# Minibinder variants against hydroxymethylpyrimidine pyrophosphatase

The target was hydroxymethylpyrimidine pyrophosphatase from Eubacteriales, or possibly one domain of it.

Target sequence: MRRNYTVYAVDFDGTLCESVYPGIGAPNIVLISHLIKRREQGNKIILNTCREGRRLQEAVDWCADFGLGFDAINENLPELIEFWGHDCRKIAADVYIDDKAVNKPKYHVPYRSDLFAKT

Starting binder sequence: MVFLAKGEKNKKIKKLYEKFKKAIDNIKIDIFKDDNISLEAAQEKLEGRHYLVIRVKLKDEGIDALFVFPTTEEKAKEISKKIKELNKSQ

Structure prediction before any mutation:
């Protein structure tokens, strides 16, 4: 399935706001502004957070006060589930925004790696 | 976009935001030289897009607001420099 939009998965505490759980810290205003704009442009945003119940609703309402809505919360988009024919445990997105993420190194060894394994 | 510390809407700050928006496009920040206004600038890049953040304090009104403008790297640098220069003259 080819999509002409980007799917974002974004964390809440430490990402959309400073982490002061169970409270809500200062807003990450550039990220919030960016995601609002991206959603207006037809892209999709999944909130992927460890918050649940009342604490989750508080986070969702807080984002809504800024104008940031979500297309799914802690679940995969319906069109992706339909395309795959099942729902995997991973939140599937094109871009992951999380304060606890590390980008993979870009460098790779283009030849036999046993010559460099002891470096 | 406008972020208010108190979360309230303010007609004065909204009008000021629109003036900043036009001033940034023309790089005319000197028009905000005012003893009642405190400005701070920061920049951030996200997904190849540049954002200029301006913190605006209206001292008499007790308003603390953040303006976020998508812009170019060049405009963000020039505006940040002008705000820094404006602060030195105050």
């Amino acid at each position: 399935m080819r999509r002409n939009y980007t799917v974002y998965a974004v964390d809440f505490d430490g990402t959309l706001c400073e982490s002061v759980y169970p409270g809500i810290g200062a807003p990450n205003i550039v990220l919030i502004s960016h995601l609002i704009k991206r959603r207006e442009q037809g892209n999709k945003i999944i909130l992927n957070t460890c918050r649940e119940g009342r604490r989750l609703q508080e986070a969702v309402d807080w984002c809504a006060d800024f104008g940031l809505g979500f297309d799914a919360i802690n679940e995969n988009l319906p069109e992706l589930i339909e395309f795959w024919g099942h729902d995997c445990r991973k939140i599937a997105a094109d871009v992951y925004i999380d304060d606890k993420a590390v980008n993979k190194p870009k460098y790779h060894v283009p030849y036999r790696s046993d010559l460099f394994a002891k470096t | 976009m406008v972020f208010l510390a108190k979360g309230e809407k303010n007609k004065k700050i909204k009008k000021l935001y629109e003036k900043f928006k036009k001033a940034i496009d023309n790089i005319k920040i000197d028009i905000f030289k005012d003893d009642n206004i405190s400005l701070e600038a920061a920049q951030e890049k996200l997904e190849g897009r540049h954002y200029l953040v301006i913190r605006v304090k209206l001292k008499d009104e007790g308003i603390d607001a953040l303006f976020v403008f998508p812009t170019t790297e060049e405009k963000a640098k020039e505006i940040s420099k002008k705000i820094k220069e404006l602060n030195k003259s105050q």

Every structure and every effect on binding described here was computed rather than measured, so each is at best a plausible estimate.

Round 1. With p.Glu44Leu, predicted affinity fell relative to the starting design. Glu44, in the binder's second strand, had rested against target Val30, and the leucine variant could not be placed on the target with confidence. Leucine might seem the natural partner for a valine, but a nonpolar neighbour was evidently not reason enough to remove the charge.

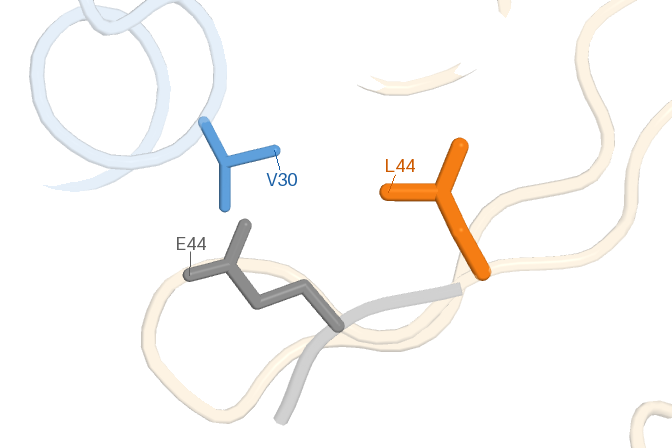
Close-up of p.Glu44Leu near target Val30, laid onto the earlier pose, with the old side chain in gray, the new one in orange and target residues in blue. Dashes in these pictures mark polar contacts in a single prediction; the description keeps to bonds found in a majority of the models.

Round 2. The p.Leu46Thr variant was predicted to bind worse than the start. Binder Leu46, also in the second strand, had packed against target Leu31 and His34. No reliable pose emerged with threonine, which is shorter and more polar and probably covered this patch less well.

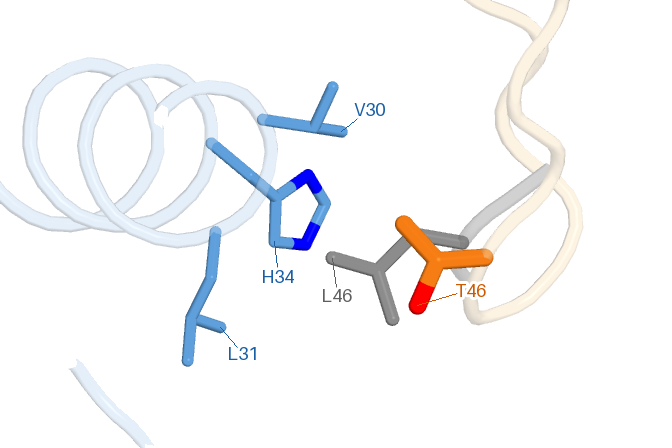
The p.Leu46Thr edit, laid onto the earlier pose, with target Val30, Leu31 and His34.

Round 3. After p.Glu47Tyr, predicted binding was weaker than for the start. From a binder loop, Glu47 had hydrogen-bonded to target Tyr8 and His34 while lying against Tyr8. The variant's placement was uncertain, but a bulky phenol presumably could not reproduce the bonding geometry of the carboxylate.

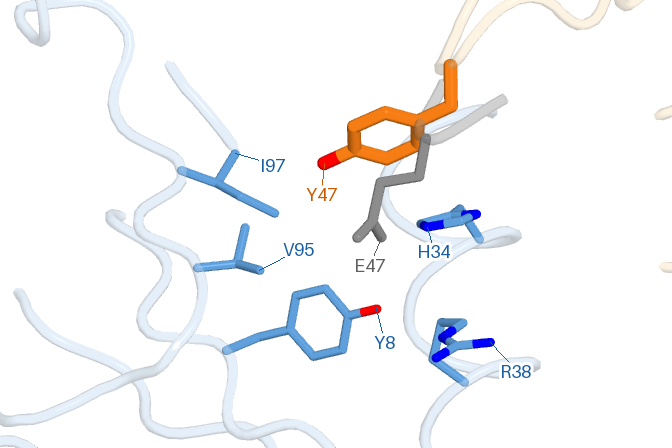
The p.Glu47Tyr edit among target Tyr8, His34, Arg38, Val95 and Ile97.

Round 4. The edit p.Val68Tyr was expected to give a weaker binder than the start. Val68, in the binder's fourth strand, had sat against Ile29 and Ser33 on a target helix. Tyrosine may have been too large for that space, although there was no trustworthy pose to confirm a clash.

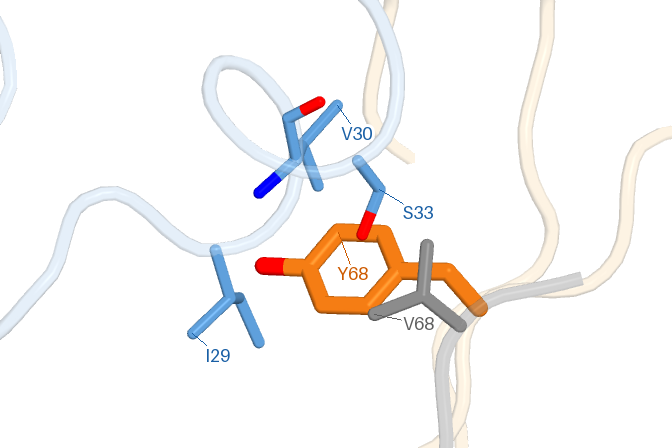
The p.Val68Tyr edit, laid onto the earlier pose, with target Ile29, Val30 and Ser33.

Round 5. With p.Pro70Asn, predicted affinity rose, and this variant became the best design so far. Binder Pro70, in the fourth strand, had made no lasting contact with the target, and asparagine only grazed target Lys37. So light a touch explained little. Proline lacks a backbone NH and fits poorly in most strands, so the benefit may have come partly from a more regular binder sheet.

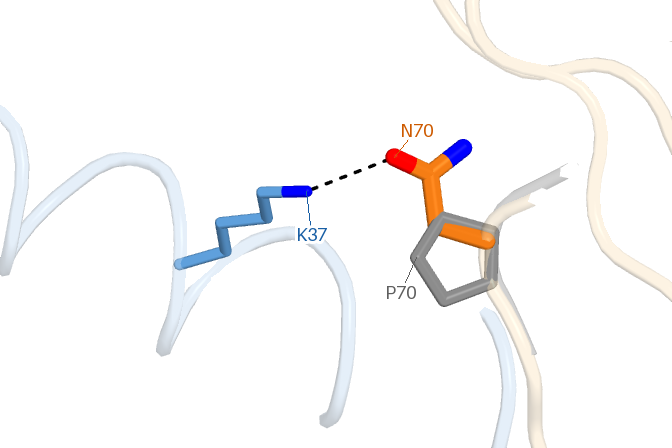
The p.Pro70Asn edit beside target Lys37.

Round 6. When p.Glu44Leu was made on the design carrying Asn70, predicted binding was far weaker. Binder Glu44 had still been lying against target Val30, and leucine again left the complex without a dependable pose. The same direction on both backgrounds suggested that glutamate offered something beyond packing, though its contacts did not reveal what.

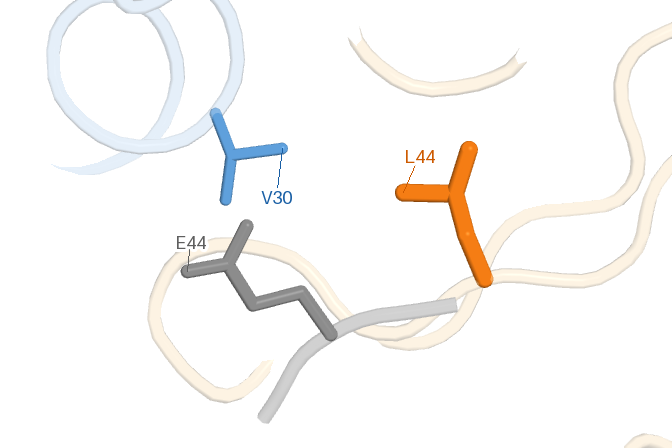
The p.Glu44Leu edit, laid onto the earlier pose, near target Val30.

Round 7. The p.Phe3Tyr variant was predicted to bind worse than the best design so far. Phe3, in the binder's first strand, had nestled among target Ile29, Ile32 and Phe66, whereas the variant could not be positioned reliably. Tyrosine adds only a hydroxyl, which was probably costly to bury among side chains that could offer it no hydrogen bond.

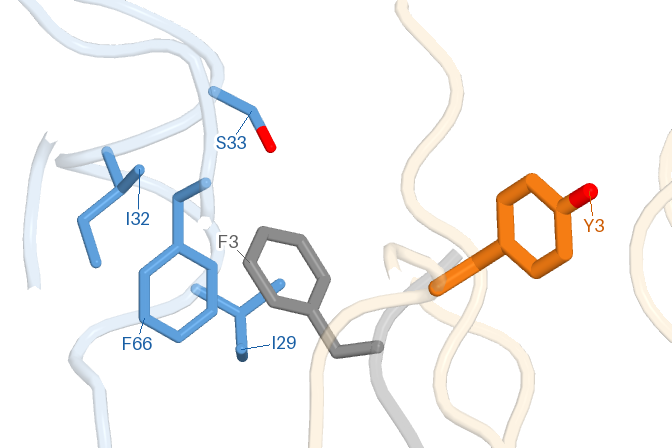
The p.Phe3Tyr edit with target Ile29, Ile32, Ser33 and Phe66.

Round 8. Together, p.Asp35Lys and p.Arg49Glu raised predicted affinity, and both were carried forward. Arg49, in the binder's third strand, had held a positive charge close to target Arg38. Glutamate formed a salt bridge with that arginine instead and packed against target His34. Binder Glu47 also gained a salt bridge and a backbone hydrogen bond to Arg38, and binder Asn70 settled against target Lys37. Binder position 35, in a loop, had no stable target contact before or after. Relief of the repulsion at 49 was therefore the likelier cause, but neither edit was tested alone.

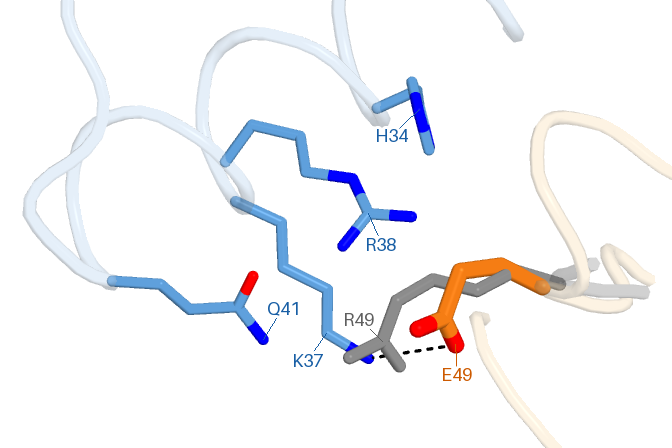
The p.Arg49Glu edit with target His34, Lys37, Arg38 and Gln41.

Round 9. Predicted affinity fell sharply with p.Phe3Met. Methionine kept none of the ring's contacts with target Ile29, Ile32 and Phe66, and the binder shifted. Its Met1 left target Ile36 and Phe66, while its Val2, Leu4 and Glu47 came to lie against target Ser33, Phe66 and His34, respectively. A flexible nonpolar chain apparently could not anchor the first strand as the rigid ring had.

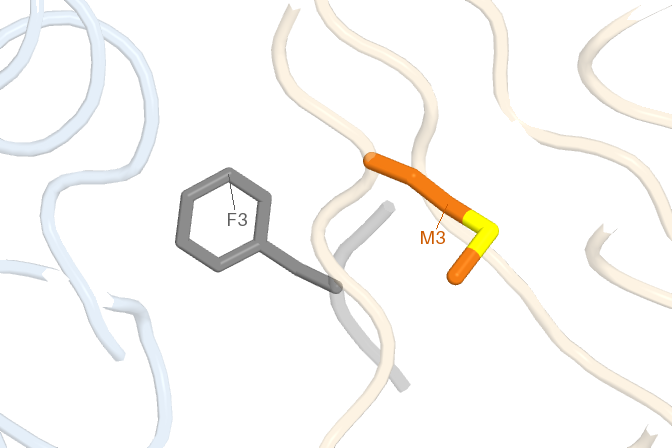
The p.Phe3Met edit, with the old binder laid onto the new pose.

Round 10. The p.Leu66Phe variant was expected to be a stronger binder and became the best design so far, retaining Lys35, Glu49 and Asn70. Binder residue 66, in the fourth strand, packed against target Ile29 both before and after. Since the partner was unchanged, the contacts alone did not explain the gain. The broader ring may have covered the isoleucine more fully or suited the strand better.

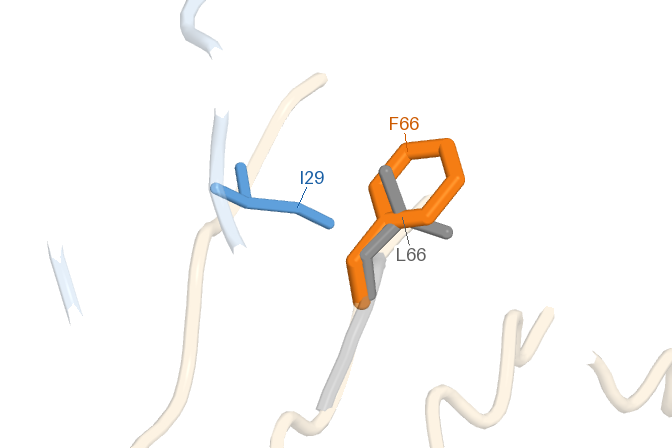
The binder's p.Leu66Phe edit beside target Ile29.

Round 11. With p.Met1Glu, predicted binding was weaker. In the best design so far, binder Met1 lay against target Ile36 and Phe66, but glutamate touched only target Ser33. A charged group was presumably a poor match for the nonpolar surface that methionine had covered.

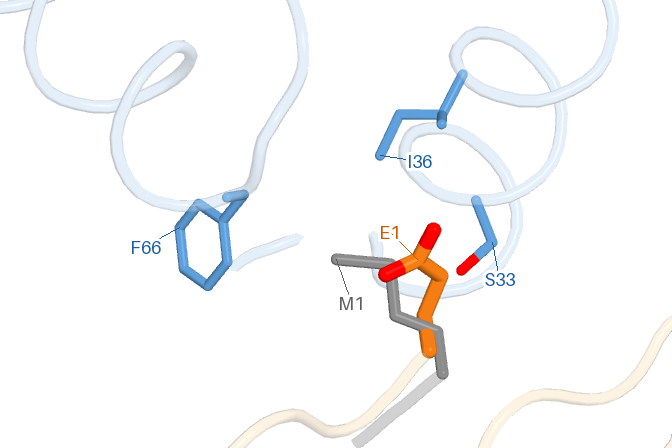
The p.Met1Glu edit with target Ser33, Ile36 and Phe66.

Round 12. The edit p.Tyr51Gln brought a large fall in predicted affinity. Tyr51, in the binder's third strand, had packed against target Val30 and His34 and hydrogen-bonded to the histidine. Glutamine kept only Val30. Binder Glu49 also came away from His34, and binder Glu47 lost its backbone hydrogen bond to target Arg38, although binder Met1 gained target Ser33. The tyrosine thus seemed to support its neighbours' contacts as well as its own.

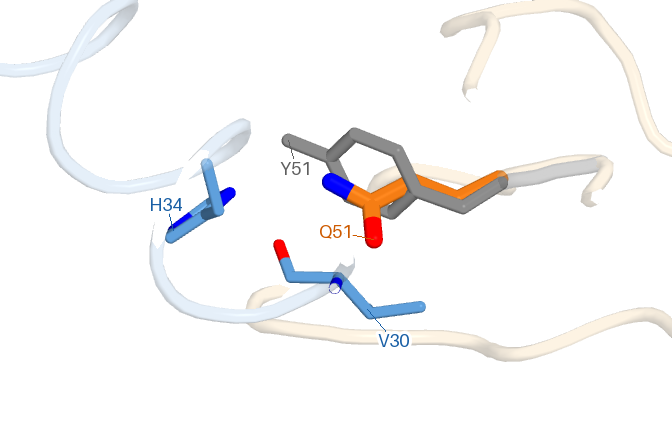
The p.Tyr51Gln edit with target Val30 and His34.

Round 13. A binder carrying p.Phe66Pro was predicted to bind much worse. Proline still touched target Ile29, and the losses appeared in the first strand, where binder Met1 parted from target Phe66 and binder Phe3 from target Ile32. Proline probably distorted the sheet, an interpretation that also fitted the benefit of replacing a proline in the same strand in round 5.

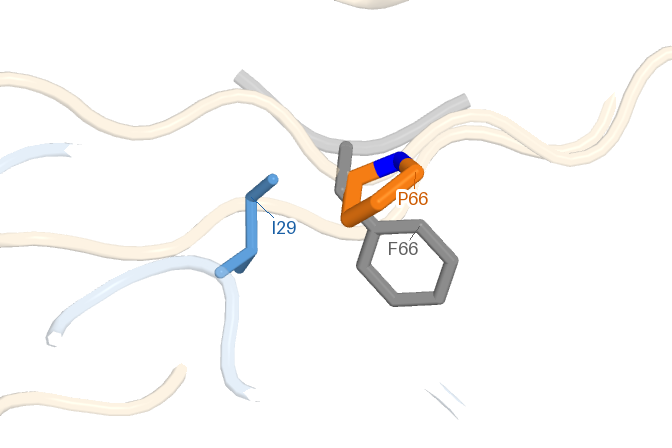
The binder's p.Phe66Pro edit beside target Ile29.

Round 14. Made on the best design so far, p.Leu46Thr lowered predicted affinity, as it had in round 2. This time there was a pose to inspect: threonine stayed against target His34 but no longer reached target Leu31, while binder Met1 picked up target Ser33. This supported the idea that leucine's longer nonpolar side chain was needed to span the patch.

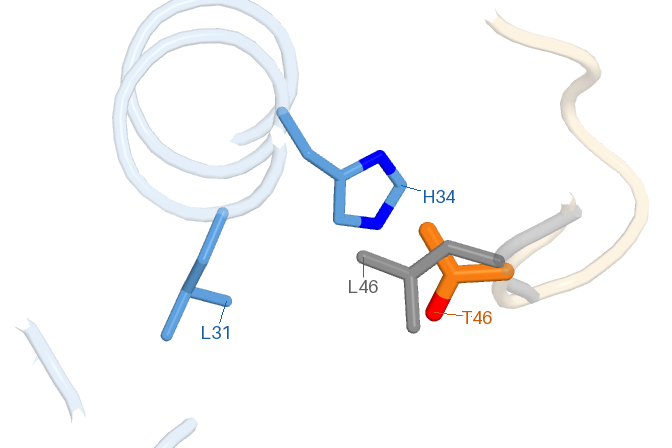
The p.Leu46Thr edit with target Leu31 and His34.

Round 15. The p.Glu47Asp variant was expected to be a weaker binder. Aspartate preserved the hydrogen bonds to target Tyr8 and His34 and the salt bridge with target Arg38, but the backbone hydrogen bond to Arg38 disappeared. New packing, of aspartate on His34 and of binder Leu46 and Val68 on target Val30, did not compensate. With a side chain one carbon shorter, the loop may have had to move to reach the same partners.

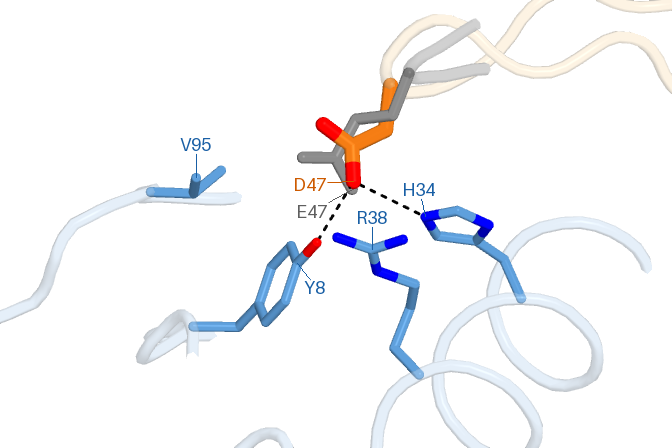
The p.Glu47Asp edit with target Tyr8, His34, Arg38 and Val95.

Round 16. Combining p.Phe3Leu and p.Tyr51Gln made predicted binding far weaker. Binder Leu3 touched target Ile29 and Ser33 but missed Ile32 and Phe66, and binder Gln51 traded target Val30 and His34 for a hydrogen bond to Ser33. Binder Met1 lost target Phe66, and the losses at binder Glu47 and Glu49 from round 12 recurred, despite new contacts such as binder Val53 on target Ile29. Because p.Tyr51Gln had been very damaging alone, the share due to leucine was unclear.

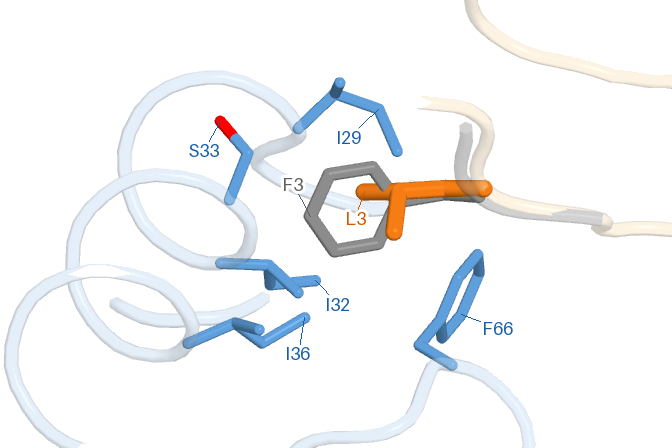
The p.Phe3Leu edit, with the old binder laid onto the new pose, among target Ile29, Ile32, Ser33, Ile36 and Phe66.

Round 17. Predicted affinity fell with p.Phe3Ile. Unlike the ring, isoleucine held no persistent contact with the target. Binder Val2 lay against target Ile29, Ile32 and Ser33 instead, and binder Met1 lost target Ile36 and Phe66. As with methionine, being nonpolar did not seem sufficient at position 3, which pointed to the size and flat shape of phenylalanine.

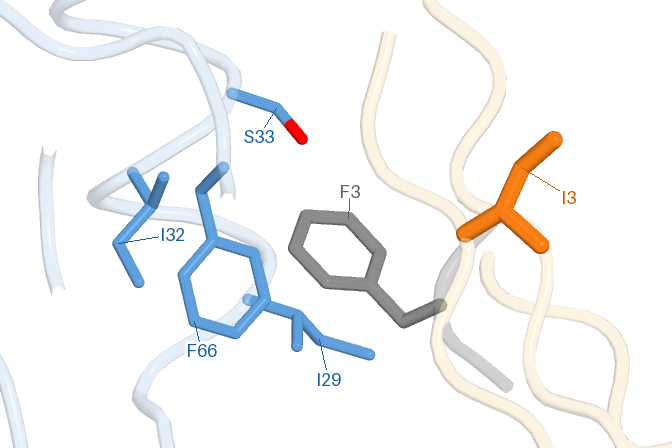
The p.Phe3Ile edit with target Ile29, Ile32, Ser33 and Phe66.

Round 18. The p.Asn70Gln variant was predicted to bind worse. In the best design so far, binder Asn70 only brushed target Lys37, and the longer glutamine formed a hydrogen bond with it. Binder Met1 also gained target Ser33, but binder Glu49 lost its packing on target His34. A hydrogen bond to a flexible lysine competes with water and may have been worth less than the packing given up.

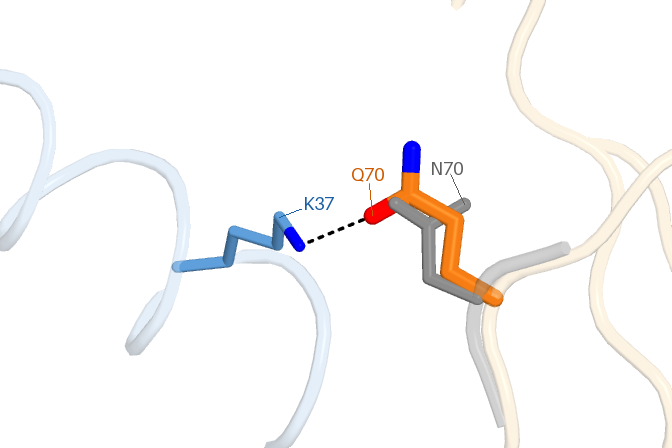
The p.Asn70Gln edit beside target Lys37.

Round 19. With p.Phe3Val and p.Tyr51Thr together, predicted affinity fell steeply. Of the former partners, binder Val3 kept only target Phe66, and binder Thr51 only target Val30. The surrounding contacts rearranged as in round 16, including the loss of binder Glu47's backbone hydrogen bond to target Arg38. Small branched side chains probably could not fill the space left by the rings, though the effects of the two edits could not be separated.

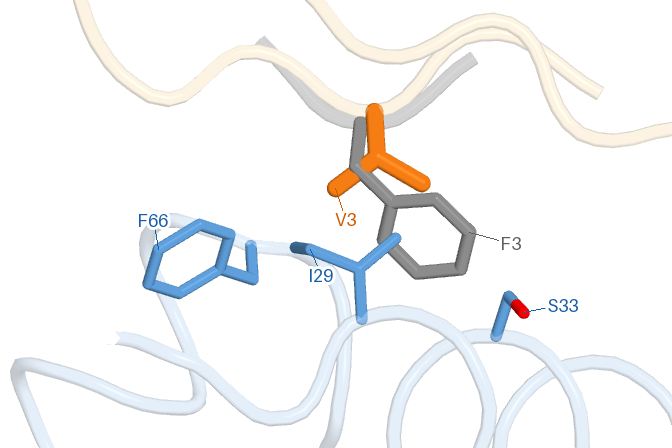
The p.Phe3Val edit, with the old binder laid onto the new pose, near target Ile29, Ser33 and Phe66.

The best design overall was the one from round 10, carrying p.Asp35Lys, p.Arg49Glu, p.Leu66Phe and p.Pro70Asn. It was predicted to bind far better than the start, and its interface was modelled with confidence. In that model, target Arg38 formed its salt bridge with binder Glu47, while binder Glu49 retained only its packing on target His34.

Final binder sequence: MVFLAKGEKNKKIKKLYEKFKKAIDNIKIDIFKDKNISLEAAQEKLEGEHYLVIRVKLKDEGIDAFFVFNTTEEKAKEISKKIKELNKSQ

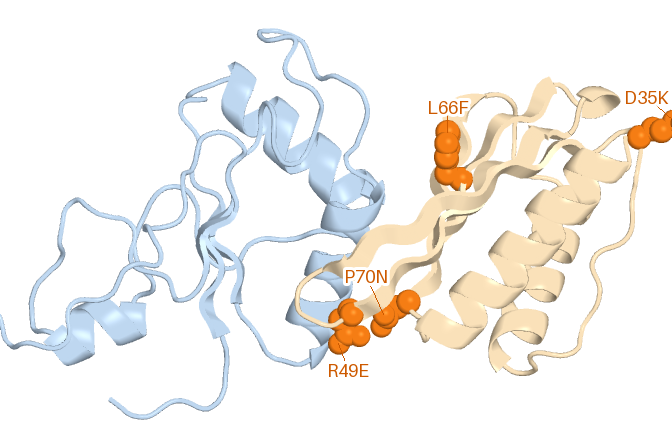
The whole final complex, with the target in pale blue, the binder in pale orange and the side chains that differ from the start as orange spheres.

Overall, the predictions favored a binder sheet that covered the target's helical surface with well-fitted nonpolar side chains. Binder Phe3 met target Ile29, Ile32 and Phe66, binder Met1 met target Ile36 and Phe66, and binder Leu46 spanned target Leu31 and His34. Over target Ile29, they preferred an aromatic ring at binder position 66 and a compact valine at 68.

Around target Tyr8, His34 and Arg38, the predictions favored polar groups with enough reach: glutamate at binder position 47, and tyrosine at 51 for both packing and hydrogen bonding. They also preferred glutamate at 44, asparagine at 70 and, tested only alongside Lys35, glutamate at 49. They argued against proline in the fourth strand, an acidic residue at position 1, every tested replacement for Phe3, shorter side chains at 46, 47 and 51, and probably a positive charge facing target Arg38.